# Reading a minibinder's interface, side chain by side chain

A glutamate sits between an arginine and a leucine on one helix of our target, placing both kinds of charge beside a greasy side chain. The target is a bacterial PEP-utilising enzyme mobile domain-containing protein, and its partner is a three-helix minibinder of 67 residues. Every structure and binding change here is a computer prediction, with nothing measured in the lab.

Target sequence: MRFTGVPAEPPPPVSGGETLRGWAAGVGRSTGRARALTEPDPGAIAEGEVLVARATDSSWTPVFLRAGGIVVERGGPLSHAAVVARELGVPAVLNVPAATAALDGRLVTVDGDRGEVVIHREPS

Starting binder: MSREEREKEEKIRELIDYMRDLLKRTHGSEEEREGILANFYEFVRENPEEFIRIFERKILRRLRRRQ

In silico complex, binder last:
């Protein structure tokens, strides 16, 4: 049983990984290790990893170039993240509350066409 | 400098110019954009081959398809 008021480690899925939903902002799908960043440092993410942030602005654009996928907690269809992800062809899902806490360090698939982020079950 | 070094510098310059145009579409003052680009250029200089590859894969391939 889970206790309220404290973020808990997600339980193991019964039939697969957990799925978070948001606004579809980029095309395609990408799978990678999620990195939650609070600052727009392109050196804090490896090529192909999934960027997770609360929100982004123009200073984050170089980080998007390195990212294989993007998840943002706040942002609408005209936000920086939506515009840049589509221009760079990077799968992106926006408006995913609590994404930084839920995804950091996890292996995830970002589906920019469906607006879904799948958290994969890891061995052991 | 060598021909290979000139070619890398030219490709990096093309990447920076592309990023400048992209930043213009996401708002911000010219001063803010050039600051972002200067910091980005410093990082690219540390990893030039990686960013040239990223540019070719993500951007140039897509531009060729638009012709």
């Amino acid at each position: 049983m889970r206790f309220t008021g404290v973020p808990a480690e997600p339980p193991p899925p019964v039939s697969g990984g957990e799925t978070l939903r948001g606004w579809a902002a980029g095309v395609g799908r990408s799978t990678g290790r999620a990195r939650a960043l609070t600052e727009p440092d392109p050196g804090a993410i490896a090529e192909g990893e999934v960027l997770v942030a609360r929100a982004t602005d123009s200073s984050w654009t170089p980080v998007f170039l390195r990212a294989g996928g993007i998840v943002v907690e706040r942002g609408g269809p005209l936000s920086h993240a939506a515009v840049v992800a589509r221009e760079l062809g990077v799968p992106a899902v926006l408006n995913v509350p609590a994404a930084t806490a839920a995804l950091d360090g996890r292996l995830v698939t970002v589906d920019g066409d469906r607006g879904e982020v799948v958290i994969h079950r890891e061995p052991s | 400098m060598s021909r290979e070094e000139r070619e890398k510098e030219e490709k990096i310059r093309e990447l920076i110019d592309y990023m400048r145009d992209l930043l213009k579409r996401t708002h911000g003052s010219e001063e803010e954009r050039e600051g972002i680009l200067a910091n980005f250029y410093e990082f690219v200089r540390e990893n030039p081959e990686e960013f040239i590859r990223i540019f070719e894969r993500k951007i140039l391939r897509r531009l060729r398809r638009r012709q």

That glutamate is the target's E87. All mutations are in the binder, and each trial is made from and compared with the running best, initially the starting design.

## 1. L22K

Would L22K, in helix 1, make the binder better? Probably not; it looks worse. L22 nestles among the target's T61, V84, E87 and L88, whereas the variant cannot be placed reliably on the target. Although E87 offers an opposite charge, lysine is probably a poor substitute for leucine on this largely nonpolar patch.

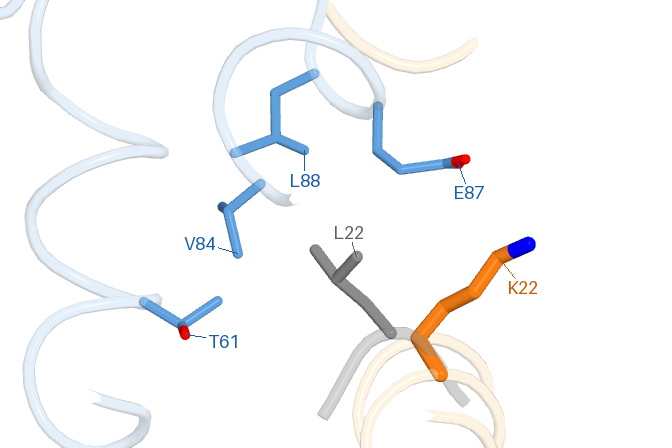
L22K, laid onto the earlier design's pose near target T61, V84, E87 and L88, with the old side chain gray, the new one orange and target residues blue. Throughout, dashed lines are the polar contacts of just the one model drawn; only those that persist from model to model count as bonds in the text.

## 2. L22I, L23V, R25E, I54K

Would L22I, L23V and R25E in helix 1, with I54K in helix 3, be a step backward? Yes, predicted binding worsens, and the docking becomes uncertain. R25E turns a salt bridge partner of target E87 into a like charge, while I54K puts charge where isoleucine meets target L65. Either could hurt, as could reshaping the two leucines that rest on target T61.

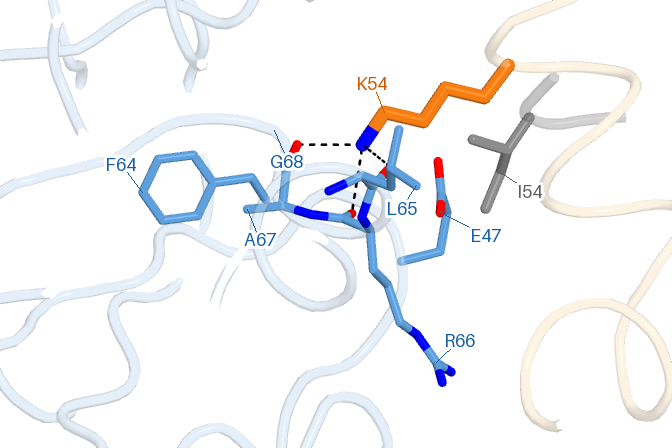
I54K beside target E47 and F64 through G68.

## 3. A38S

Does A38S, in helix 2, leave the target bound more firmly? No, about as firmly, by prediction. Neither alanine nor serine keeps steady contact with the target, so the added hydroxyl probably has little to offer the interface.

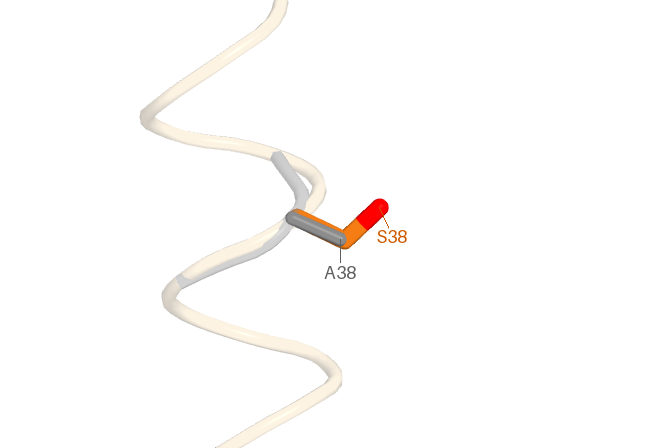
A38S, with no target residue close enough to draw.

## 4. L15V, L22M, F40Y, R62Y

Would L15V, L22M, F40Y and R62Y, spread over all three helices, improve the binder? Probably not; it looks worse, with no dependable binding position. All four original residues touch the target. F40, for example, lies against target P62 and L65, where tyrosine's hydroxyl may be unwelcome, and R62 hydrogen-bonds to the backbone of target E87. The blame cannot be divided.

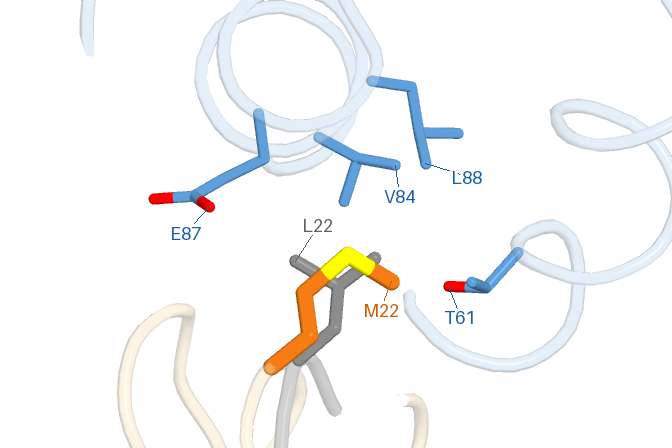
L22M among target T61, V84, E87 and L88.

## 5. L22F, I54V, R62Y

Would L22F, I54V and R62Y set the binder back? Yes, binding is expected to suffer, and the model again cannot settle on a placement. Phenylalanine may crowd leucine's spot, valine reaches less far toward target L65, and tyrosine lacks arginine's long, hydrogen-bonding reach. Any of these could contribute.

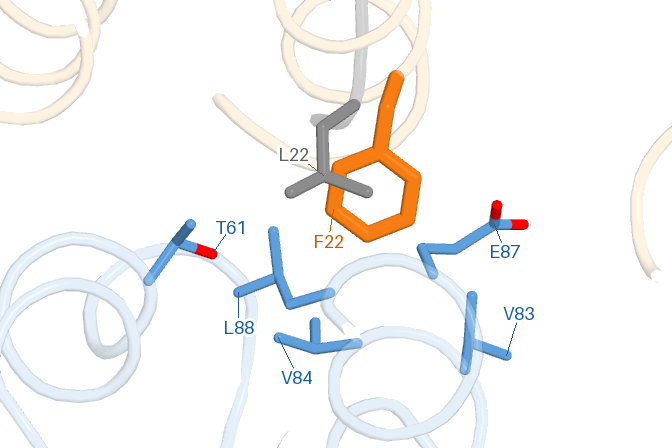
L22F among target T61, V83, V84, E87 and L88.

## 6. K58L

Does K58L, in helix 3, tighten the binder's hold? No, the predicted hold is much the same. Lysine hydrogen-bonds to the backbone of target L65 and A67; leucine instead leans on target L88. Binder R61 also gains a backbone hydrogen bond as R62 loses one. The trades may roughly cancel, and the running best keeps K58.

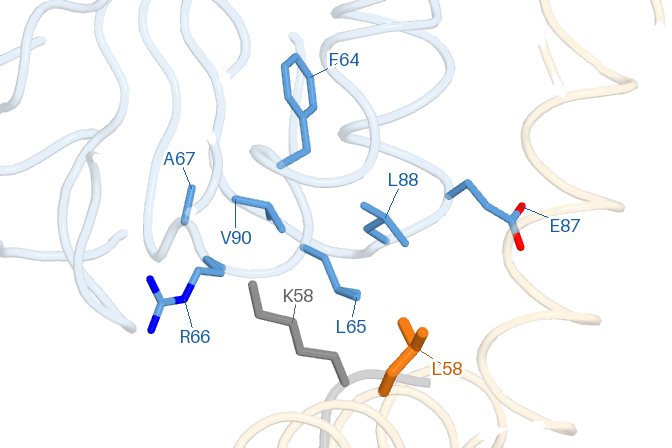
K58L near target F64 through A67, E87, L88 and V90.

## 7. E14H

Would E14H, in helix 1, make for a better binder? Probably not; it looks unchanged. Neither side chain engages the target steadily, which may be why removing this negative charge matters so little.

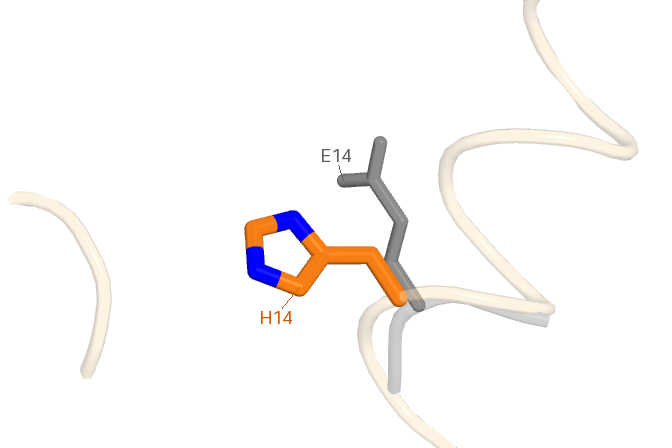
E14H, with no target residue within drawing range.

## 8. R6L, T26L, G28T

Would R6L and T26L in helix 1, with G28T in the following loop, be a step backward? No, they are a predicted step forward, and all three enter the running best.

T26 hydrogen-bonds to target S58 and touches H80 and V83. Leucine gives up those hydrogen bonds and settles against target V83 and V84, which plausibly suit a nonpolar neighbor. T28 grazes target S58, while position 6 makes no lasting contact. The packing at 26 is an appealing explanation, but it is never tested alone.

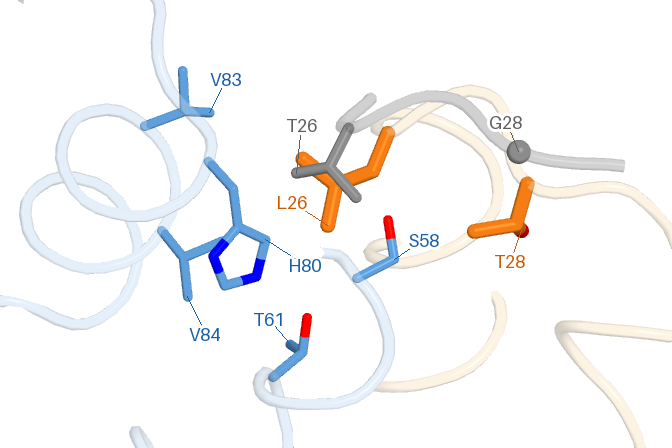
T26L and G28T near target S58, T61, H80, V83 and V84.

## 9. L23Y, E50R, I54M

Is the target held more firmly with L23Y in helix 1 and E50R and I54M in helix 3? No, far less firmly in the prediction, which finds no trustworthy arrangement. E50R replaces the salt bridge to target R66 with potential repulsion, despite removing a like charge near target E47. Tyrosine may also be too bulky against target S58 and T61, and methionine may fit less well than I54.

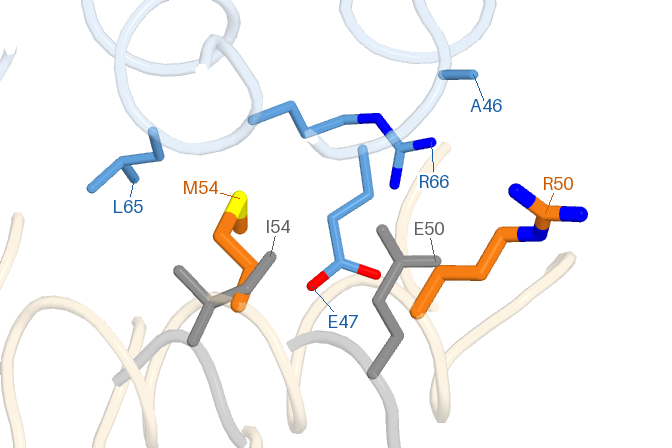
I54M and E50R near target A46, E47, L65 and R66.

## 10. L22K, I36Q, F51Q

Would L22K, I36Q and F51Q, one in each helix, help the binder? Probably not; it looks far worse, and its position on the target is unresolved. Three hydrophobic contacts turn polar at once: L22 against target T61 and E87, I36 against target S58, S59 and P62, and F51 against target L65 and R66. Their combined loss probably removes too much packing.

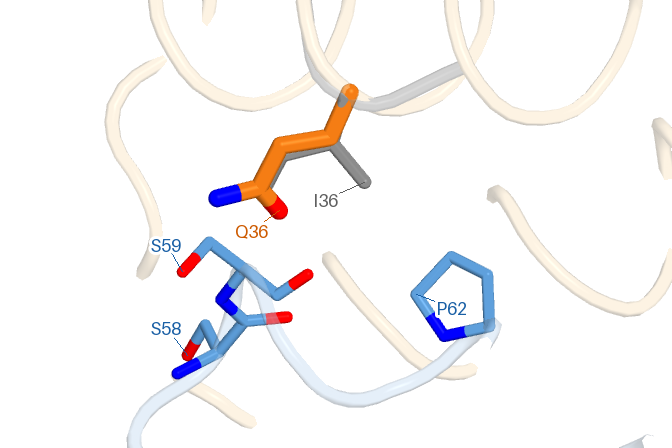
I36Q, laid onto the earlier design's pose near target S58, S59 and P62.

## 11. R33M

Would R33M, in helix 2, cost the binder ground? No, it is predicted to gain, and M33 is carried forward. Neither residue has a steady target contact. Nearby, binder T28 now rests against target S58 and hydrogen-bonds to it, while M19 leaves target P62. The benefit may be indirect, through a better-seated loop.

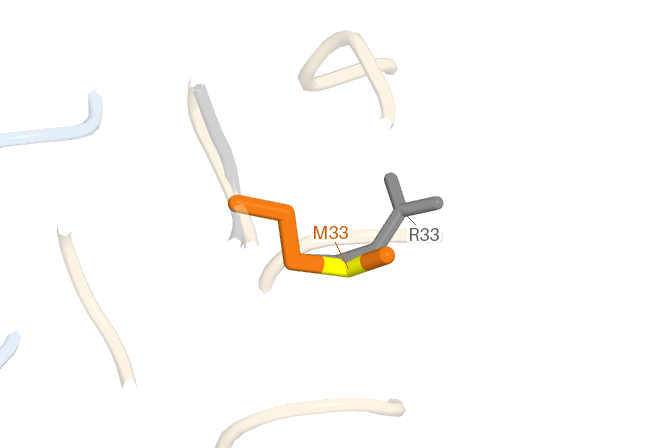
R33M, with no target residue near enough to show.

## 12. I36R

Does I36R, also in helix 2, secure the target more firmly? No, modelled binding is far weaker, with no reliable docking. Isoleucine fits against target S58, S59 and the ring of P62. A long, charged arginine probably cannot reproduce that compact fit, even with the target's acidic D57 nearby.

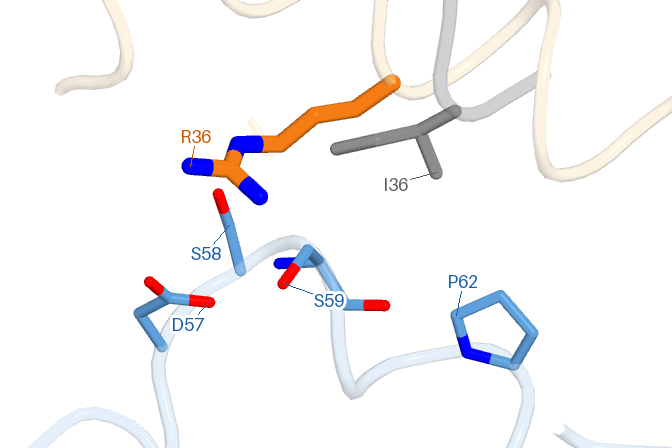
I36R beside target D57, S58, S59 and P62.

## 13. E14D, E32K, E56D

Would E14D, E32K and E56D, one per helix, make the binder better? Probably, yes, and all three join the running best. E32 only brushes target S58 and S59, but K32 forms a salt bridge with target D57. Positions 14 and 56 have no steady contacts before or after. The new charge pair is the likeliest contributor, though it is not isolated.

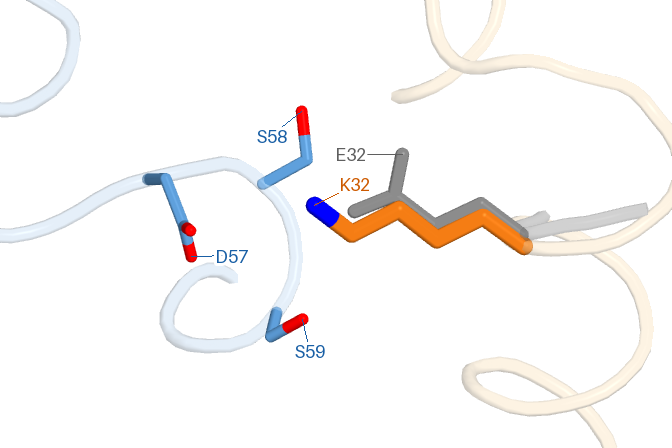
E32K beside target D57, S58 and S59.

## 14. Y18Q, L22K, F51M

Would Y18Q and L22K in helix 1, with F51M in helix 3, be a setback? Yes, predicted binding worsens greatly. By now Y18 hydrogen-bonds to target E87 and lies against L88; glutamine keeps neither contact. M51 touches target L65 and R66. K22 does form a salt bridge with target E87, but loses leucine's packing against T61, so a new charge pair is no guarantee of improvement.

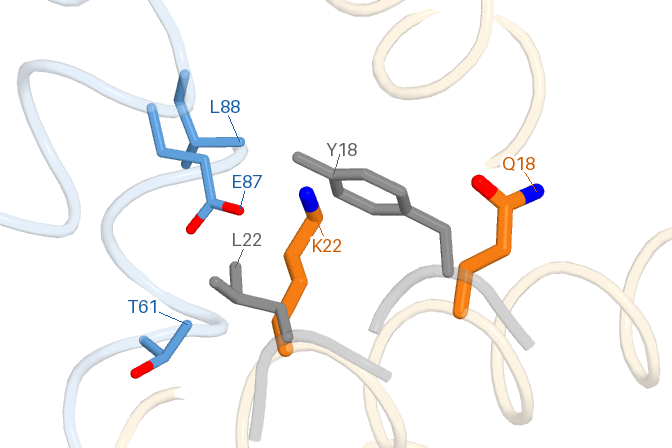
L22K and Y18Q near target T61, E87 and L88.

## 15. F51T

Does F51T alone leave the target more firmly bound? No, far less firmly, according to the model. The phenylalanine ring lies against target R66, whereas the short threonine makes no steady contact. In this setting, the broad ring apparently supplies packing that nothing else replaces.

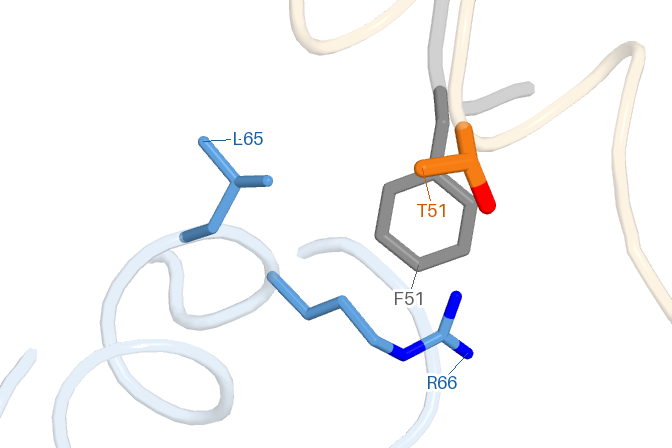
F51T beside target L65 and R66.

## 16. L15M, Y18K, I59V

Would L15M and Y18K in helix 1, with I59V in helix 3, improve matters? Probably not; the binder looks worse. Position 15 just skims target L65 either way. K18 loses tyrosine's contacts with target E87 and L88, and V59 falls short of L88 too. Binder T28 also loses its hydrogen bond to target S58. Losing the tyrosine is a plausible cause, but not a proven one.

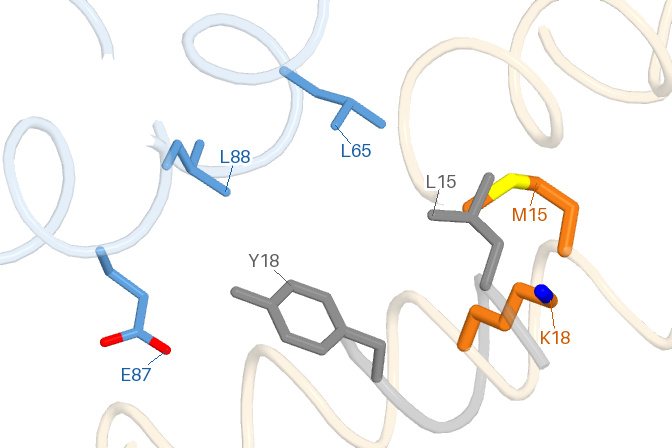
Y18K and L15M near target L65, E87 and L88.

## 17. E50D

Would E50D, in helix 3, be a step backward? Yes, computed binding worsens. Aspartate keeps the charge but is one carbon shorter. It loses the salt bridge to target R66 while staying close to the like-charged target E47. With these neighbors, glutamate's extra reach seems to matter.

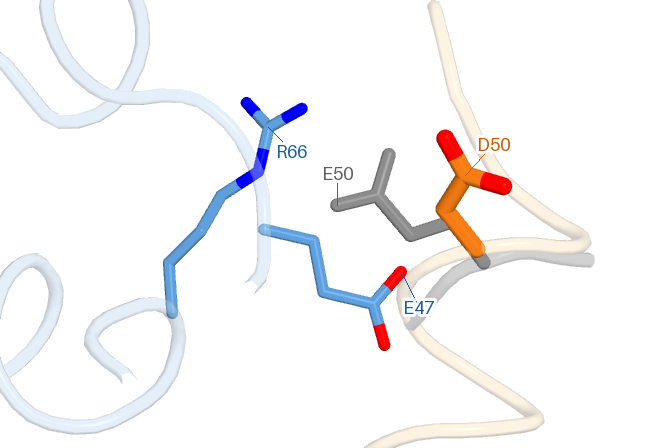
E50D near target E47 and R66.

## 18. E42R, E50D, F51T

Do E50D and F51T together, plus E42R in helix 2, strengthen the hold on the target? No, it is predicted to stay about as firm, so none is kept. Although both helix 3 mutations hurt separately, here D50 keeps the salt bridge to target R66 and T51 hydrogen-bonds to the same arginine. Position 42 makes no steady contact. The shorter pair may engage R66 in another way, or R42 may compensate indirectly; either way, the effects of mutations need not add up.

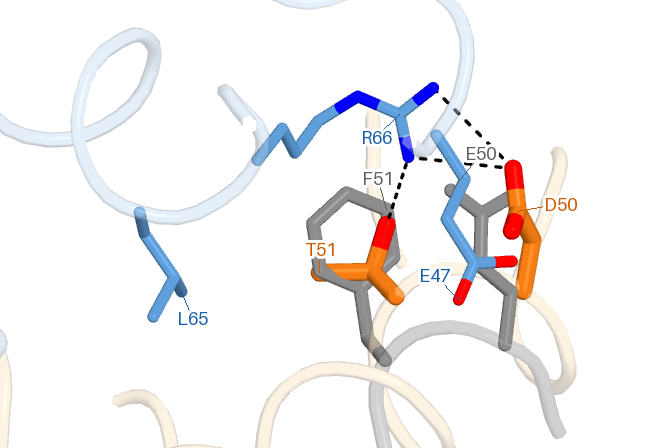
E50D and F51T near target E47, L65 and R66.

## 19. K8E, E42R, I59V, R65A

Would K8E in helix 1, E42R in helix 2, and I59V and R65A in helix 3 make the binder better? Probably, yes, and all four are kept. Binder positions 8, 42 and 65 have no steady target contacts, and V59 touches target L88 more lightly than isoleucine does. Binder R62 gains a hydrogen bond to the backbone of target R86, but the contacts do not clearly explain the gain.

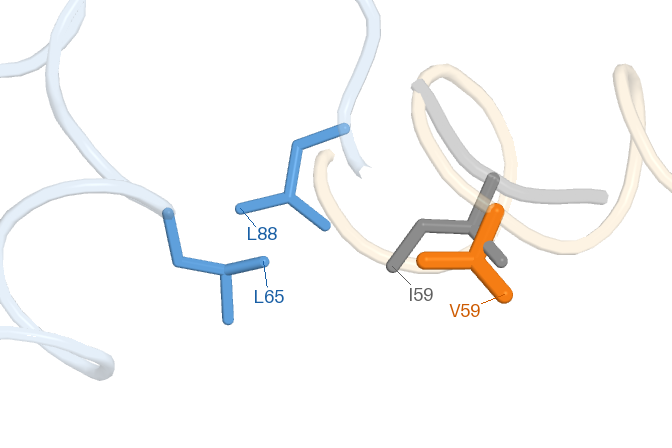
I59V near target L65 and L88.

## The resulting design

The design from trial 19 is the overall best. It carries R6L, K8E, E14D, T26L, G28T, E32K, R33M, E42R, E56D, I59V and R65A. Its interface is confidently modelled, and its predicted binding is far better than that of the starting design.

Final binder: MSREELEEEEKIRDLIDYMRDLLKRLHTSEEKMEGILANFYRFVRENPEEFIRIFDRKVLRRLRARQ

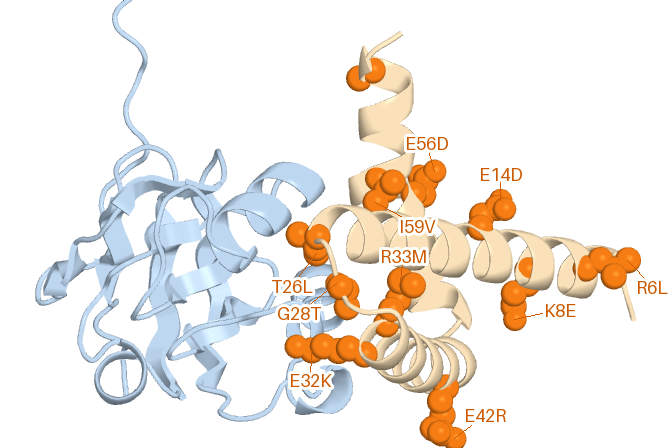
The whole final complex, with the target pale blue, the binder pale orange and side chains that differ from the start as orange spheres.

## What this target wants

The predictions favor a hydrophobic center. Binder M19, L22 and L23 cover target T61, with L26 against target V83 and V84. Binder I36 and F40 cover target P62, while F51 and I54 lie along target L65 and R66. Single mutations support leucine at 22, a compact nonpolar residue at 36, and phenylalanine at 51, unless other positions change with it.

Around that center, the favored design pairs binder R25 with target E87, K32 with target D57, E50 with target R66, and R53 and R57 with target E47. Binder Y18 and T28 offer hydroxyls to target E87 and S58. Binder K58 and R62 reach the target's backbone, though leucine serves about as well at 58.

The predictions argue against positive charge at binder positions 22 or 36 and against shortening E50 or F51 alone. They also discourage replacing Y18, though that evidence comes only from combined mutations. Above all, they favor adding polar partners at the rim while keeping the central packing intact.